# Tuning a minibinder against an Acinetobacter DUF4376 protein

A histidine sits near one end of this binding site, offering a ring that a binder can both lean on and hydrogen bond to. It belongs to a DUF4376 domain-containing protein from Acinetobacter, whose helices present a nonpolar patch bordered by charged side chains. Our starting binder is a helical miniprotein of 64 residues. Every structure and binding change described here comes from computer prediction, with no laboratory measurement behind it.

Target sequence, possibly one domain of the full protein: KWSEIKEERETAEYGGFSFLGHIFDSDIISQSRIITASDLGVEVEWTLKDNSIVLLNAEQLKGLRLSLAQHILNCHERSRIVRQLIYESENIEQIDSIQF

Starting binder: SIEEIKKFEKELIEENKEFLEPDEVKIFQQFADFDDPDLFPFFFLLFFSIVGSRKAKKEAEENQ

The histidine is the target's H76, and the binder meets it with F34, D36 and L39. Binder F31, F42, L45 and L46 cover the patch formed by target I35, L68, A69, I72 and L73, while binder D38 forms a salt bridge with target R9. Each candidate is made from the best design so far, called the template, and compared with it.

## Candidate 1: F42Y

With F42Y, computed binding goes down. In the template, F42 extends from the binder's third helix onto target I35, L68, A69 and I72. Tyrosine adds only a hydroxyl, but that group needs a hydrogen bond partner, and none of these side chains can supply one. That is a plausible cost, although the candidate's placement on the target is too uncertain to confirm it. F42 stays.

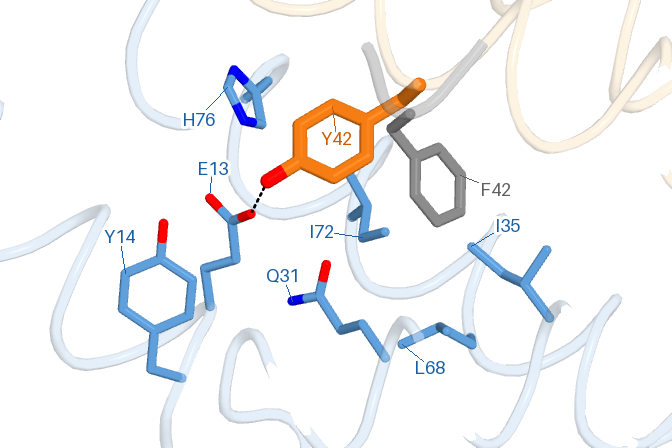
F42Y near target I35, L68 and I72, with the old side chain in gray, the new one in orange and target residues in blue. Only one of the repeated predictions is pictured each time, with dashes for its possible hydrogen bonds; the description keeps to bonds found in a majority of the models.

## Candidate 2: L45R

L45R outperforms the template in silico. The leucine, also on helix 3, rests against target I35, and arginine keeps that contact. Its long carbon stem can stand in for a nonpolar side chain while its charged tip reaches toward water.

Elsewhere, binder E21 gains a salt bridge with target K62, binder D23 settles against target L66, and binder F31 loses touch with target I72. The benefit may therefore come from a small shift of the whole binder. R45 joins the template.

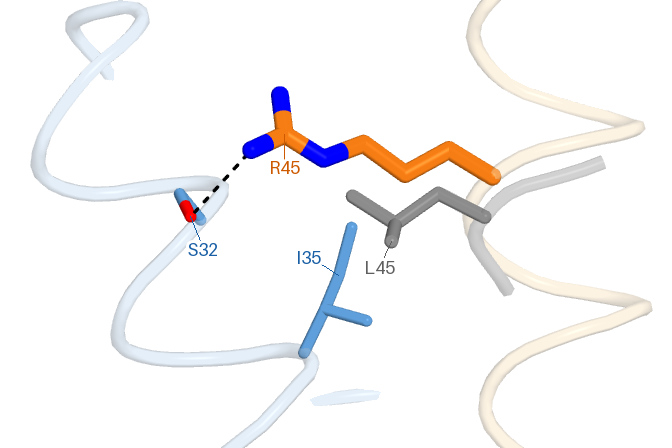
L45R beside target S32 and I35.

## Candidate 3: E21Q

Computed binding falls with E21Q. E21 lies in the loop before helix 2, where it pairs with target K62. Glutamine has nearly the same shape without the charge, and it finds no lasting partner on the target. Binder D23 also leaves target L66.

Binder R54 is no longer close to the like charge of K62, but any relief is evidently too little. The comparison suggests that the negative charge at position 21 matters, and the template keeps it.

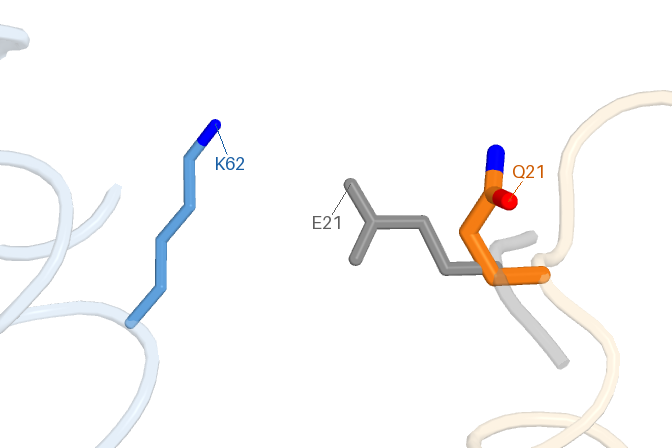
E21Q and target K62.

## Candidate 4: F34M

The F34M candidate comes out ahead in computed binding. From the loop between helices 2 and 3, F34 lies across target L73, H76, E77 and R80. Methionine holds on to L73, H76 and E77 but lets go of R80, as does binder D35, which had a salt bridge there.

A flexible side chain may fit this partly polar surface more comfortably than a rigid ring, though the contacts show only losses and do not explain the gain. M34 is carried forward.

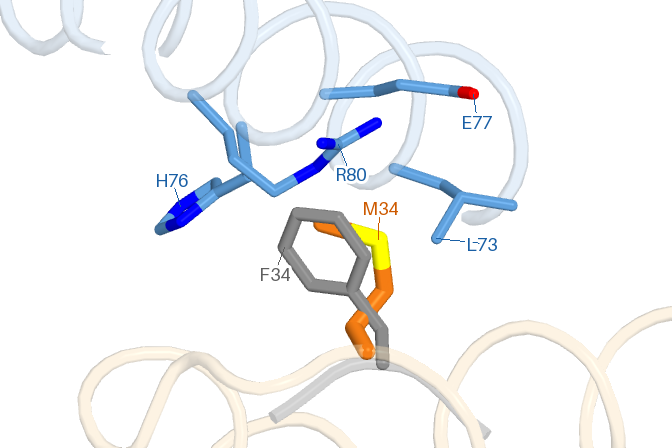
F34M with target L73, H76, E77 and R80.

## Candidate 5: E21D

E21D leaves computed binding about where it was. Aspartate is one carbon shorter than glutamate, yet it still forms the salt bridge with target K62, presumably because the loop and the lysine can both adjust. Alongside E21Q, this suggests that charge counts for more than length here. The template retains E21.

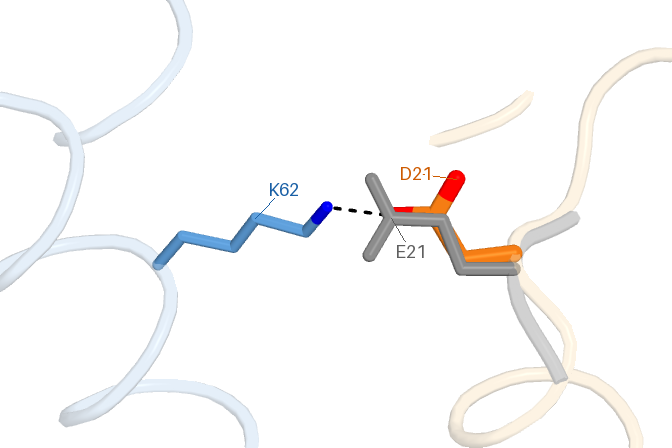
E21D next to target K62.

## Candidate 6: E24Q, D36H, D38L and L39Y

Together, E24Q, D36H, D38L and L39Y underperform the template by a wide margin in silico. Binder E24 only grazes target R65, but the other positions are well engaged: D36 hydrogen bonds to target H76, L39 leans on the same histidine, and D38 pairs with target R9.

The candidate has no reliable bound arrangement to inspect. Removing acids from a site edged with basic residues could be costly, as could crowding H76 with rings, but no single mutation can be blamed. None is kept.

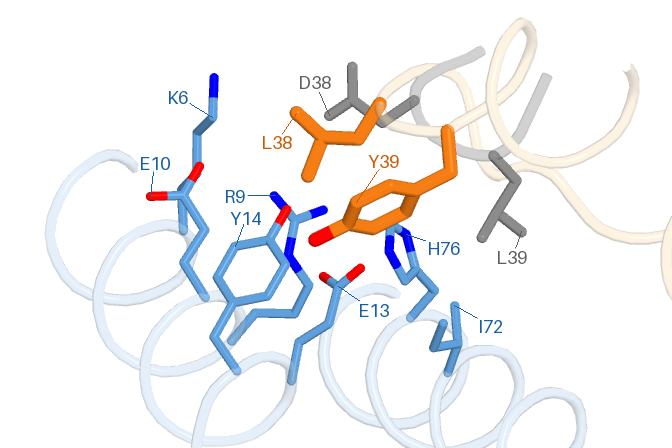
L39Y and D38L laid onto the template's pose, near target R9, I72 and H76.

## Candidate 7: E3Q, K17R, E21D and D23A

Computed binding goes up when E3Q, K17R, E21D and D23A are combined. Positions 3 and 17, on helix 1, make no steady contact with the target before or after. D21 preserves the salt bridge to target K62. At the start of helix 2, D23 had pressed against target L66, which the smaller alanine only brushes.

Taking a charge away from a leucine's surface could help, and alanine is a good helix former. Still, the contacts do not identify the cause, and E21D alone made little difference. All four mutations enter the template.

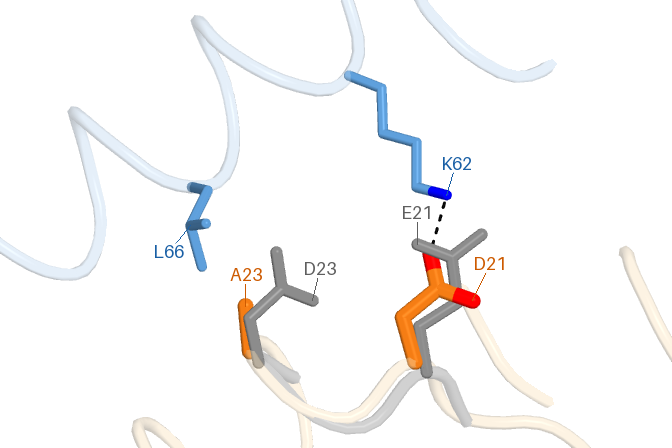
E21D and D23A with target K62 and L66.

## Candidate 8: D21E

Restoring glutamate with D21E makes no appreciable difference to computed binding. The salt bridge to target K62 is present either way. The two acids again look interchangeable, which suggests that candidate 7 owes its gain to something among its other mutations. D21 remains.

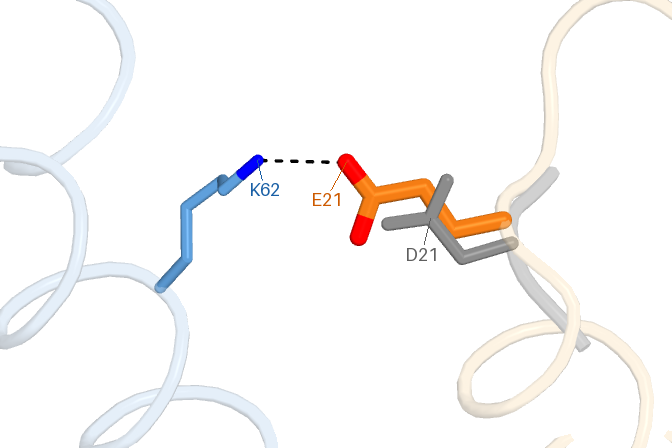
D21E facing target K62.

## Candidate 9: E24Q, I27W, Q30M and L46V

Computed binding drops steeply with E24Q, I27W, Q30M and L46V. In the template's second helix, E24 skims target K62 and R65, I27 fits against target L66, A69 and Q70, and Q30 lies on target L73. From helix 3, L46 covers target I35 and R65.

Tryptophan may be too bulky for the space at 27, and valine may be too short at 46. These remain guesses, since the mutations arrive together and the prediction cannot place the binder with confidence. The template is unchanged.

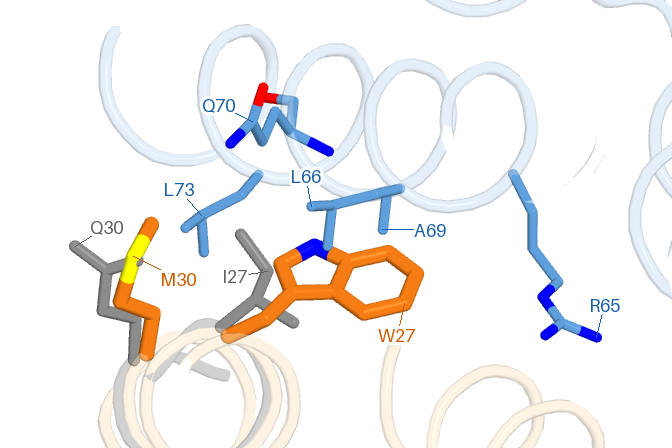
I27W and Q30M laid onto the template's pose, beside target L66, A69, Q70 and L73.

## Candidate 10: D36Y

D36Y falls far behind the template in silico. The small aspartate in this loop touches target H76 and hydrogen bonds to it. Tyrosine still touches H76 but loses that bond, reaching out to pack against and hydrogen bond with target R9 and R83. Binder S49 also gains a hydrogen bond to target D39.

The losses appear farther away: binder D21 separates from target K62, and binder I27 from target A69 and Q70. The larger ring seems to reseat the binder, so new local contacts come at the expense of the wider fit. D36 is retained.

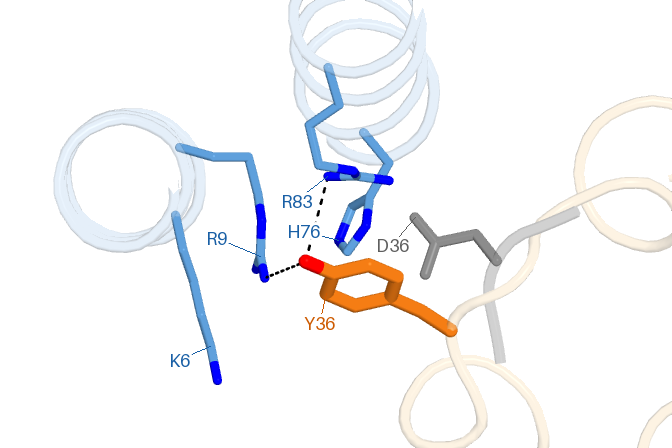
D36Y among target K6, R9, H76 and R83.

## Candidate 11: D21E, V25I, F31L and R45Q

The set D21E, V25I, F31L and R45Q performs about level with the template in silico. E21 maintains the bridge to target K62, and position 25 stays off the interface. On helix 2, F31 spans target A69, I72 and L73, whereas leucine reaches only L73. Q45 still rests on target I35 but lacks the hydrogen bond that R45 makes to target Q31 in this template. Binder I27 also slips off target L66 and A69.

Those contacts appear dispensable in this combination, though gains and losses among the mutations could be cancelling. The template stays as it is.

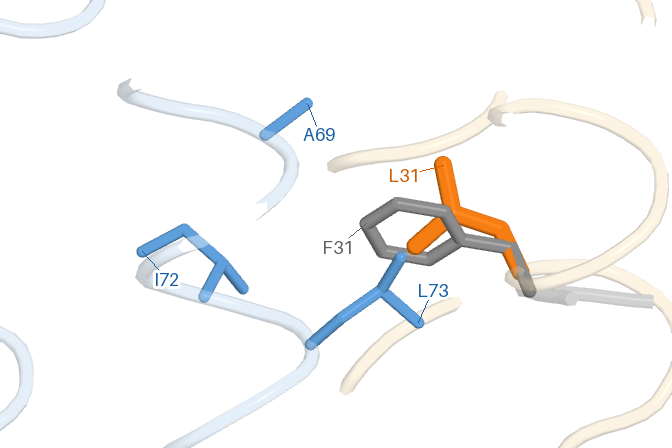
F31L with target A69, I72 and L73.

## Candidate 12: F42Y

On the current template, F42Y sends computed binding sharply down. This time the prediction offers a clue. Where F42 contacts target L68, A69 and I72, the tyrosine keeps only I72, lying against target E13 and hydrogen bonding to E13 and Y14. Binder I27 loses target L66 and A69 as well.

The hydroxyl apparently draws the ring out of its nonpolar seat toward polar partners. That reading also fits candidate 1, and phenylalanine stays.

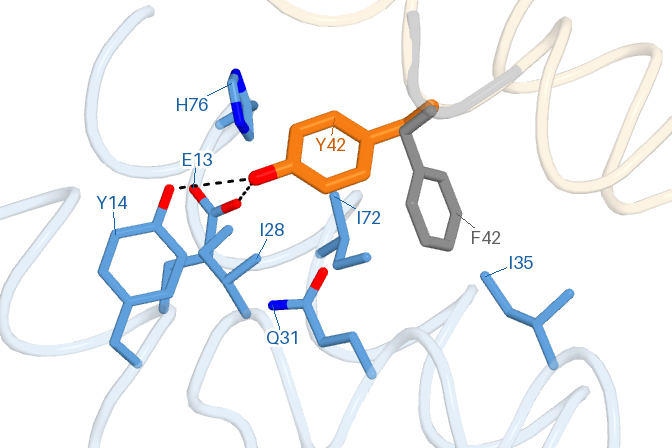
F42Y with target E13, Y14, I35 and I72.

## Candidate 13: D21E, E24D, I27V and R45T

Combining D21E, E24D, I27V and R45T lowers computed binding substantially. D24 loses the faint contacts that E24 had with target K62 and R65. V27 holds target L66 but misses A69 and Q70. T45 scarcely reaches target I35 and makes no bond to target Q31. Even E21 now only grazes target K62, and binder S53 loses its hydrogen bond to target D39.

Since D21E alone was neutral, the shorter side chains at 24, 27 and 45 are the likelier cause, perhaps by loosening both helices at once. The set is discarded.

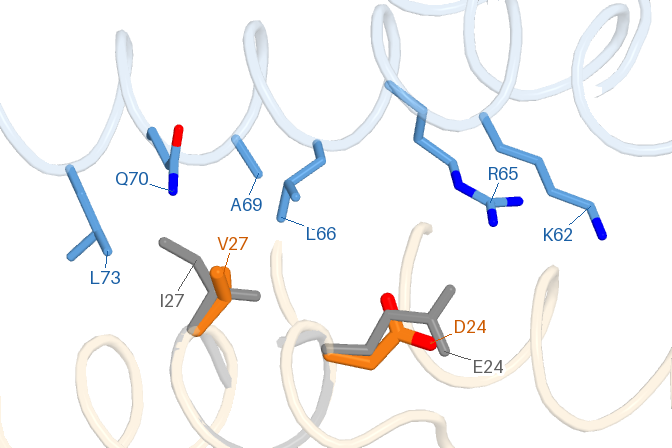
I27V and E24D near target K62, R65, L66, A69 and Q70.

## Candidate 14: L46F

L46F underperforms heavily in silico. Phenylalanine keeps the leucine's contacts with target I35 and R65 and adds target A69. Binder E24 gains a salt bridge to target R65, and binder I27 picks up target L73.

However, binder I27 gives up target L66, binder M34 leaves target L73, and binder F42 leaves target L68. The ring probably acts as a wedge, displacing neighbors that already fit well. The template keeps L46.

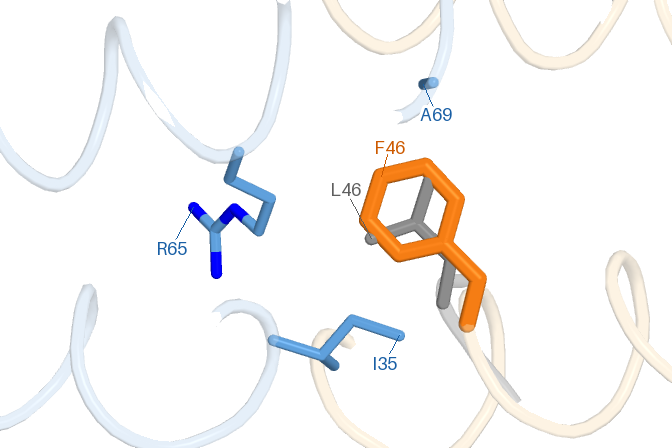
L46F beside target I35, R65 and A69.

## Candidate 15: D38N, F42Q, R45Q and L46I

Predicted binding is far weaker with D38N, F42Q, R45Q and L46I, all on helix 3. Asparagine removes the charge that pairs with target R9, and glutamine at 42 brings a polar group to the position facing target L68, A69 and I72. The other mutations alter the side chains covering target I35.

No dependable pose emerges, so the effects cannot be separated. Other results at positions 38 and 42 make those two reasonable suspects. None of the four is adopted.

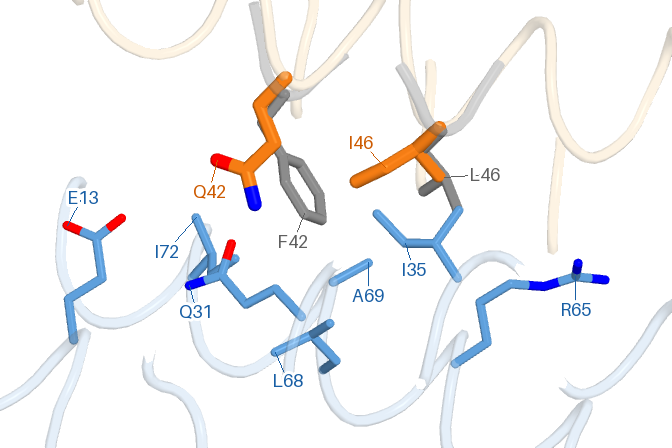
F42Q and L46I laid onto the template's pose, near target I35, R65, L68, A69 and I72.

## Candidate 16: F31W, D36S, F42I and I50M

With F31W, D36S, F42I and I50M, computed binding goes down a long way. The mutations enlarge the ring over target A69, I72 and L73, remove the acid at target H76, take away the ring on target L68, and reshape the contact with target R65.

The binder's position is again too uncertain to read new contacts. Positions 31, 42 and 50 remain largely nonpolar, so poor shape matching may contribute, but the lost aspartate could matter just as much. The template stands.

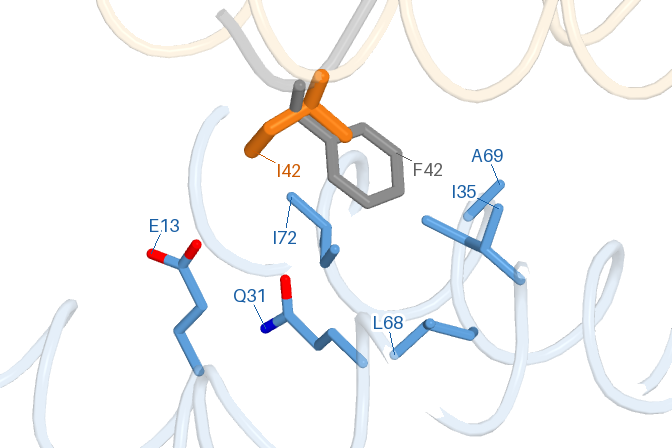
F42I with target I35, L68, A69 and I72.

## Candidate 17: D38V

D38V leaves the candidate well below the template in computed binding. Valine cannot form the aspartate's salt bridge with target R9 and instead lies against target H76. Binder D36 loses its packing on that histidine, and binder I27 comes away from target L66 and A69.

This single mutation suggests that the charge pair helps position the whole binder, a role that a nonpolar contact does not fill. D38 stays.

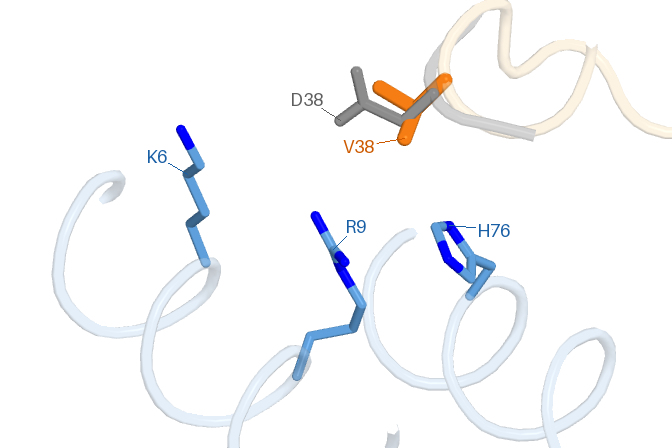
D38V with target K6, R9 and H76.

## The resulting design

Candidate 7 is the best design overall, carrying E3Q, K17R, E21D, D23A, F34M and L45R. It far outperforms the starting binder in silico, and its interface is predicted with confidence.

Final binder: SIQEIKKFEKELIEENREFLDPAEVKIFQQFADMDDPDLFPFFFRLFFSIVGSRKAKKEAEENQ

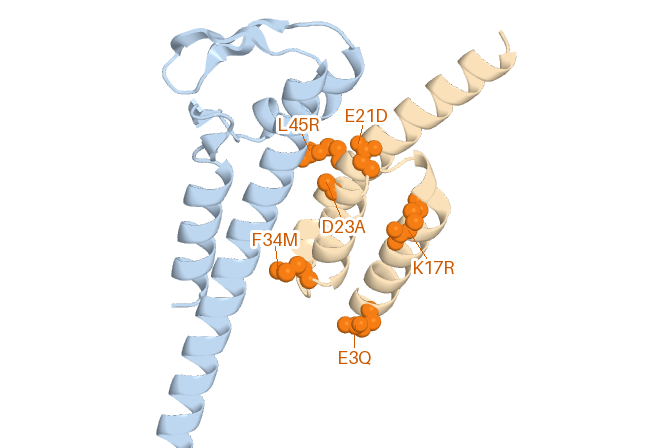
The final complex, with the target in pale blue, the binder in pale orange and the side chains that differ from the start as orange spheres.

## What this target wants from a binder

The predictions favor a closely fitted nonpolar center. That means phenylalanine at binder position 42 against target L68, A69 and I72, and leucine at 46 against target I35 and R65. Binder I27 and F31 extend this surface, although leucine at 31 is tolerated in one combination.

Around that center, they favor acids facing the target's bases: aspartate at 38 for R9, and either aspartate or glutamate at 21 for K62. Target H76 is best served, among the designs tried, by binder D36, L39 and a flexible methionine at 34. At 45, a long side chain with a polar tip, such as arginine, suits target I35 and Q31.

The changes to avoid are a hydroxyl on the ring at 42, the bulky rings tried at 36 and 46, and loss of charge at 21 or 38. Shortening several interface side chains together also fares poorly. In these models, a new contact is a poor trade when it disturbs the fit across the rest of the site.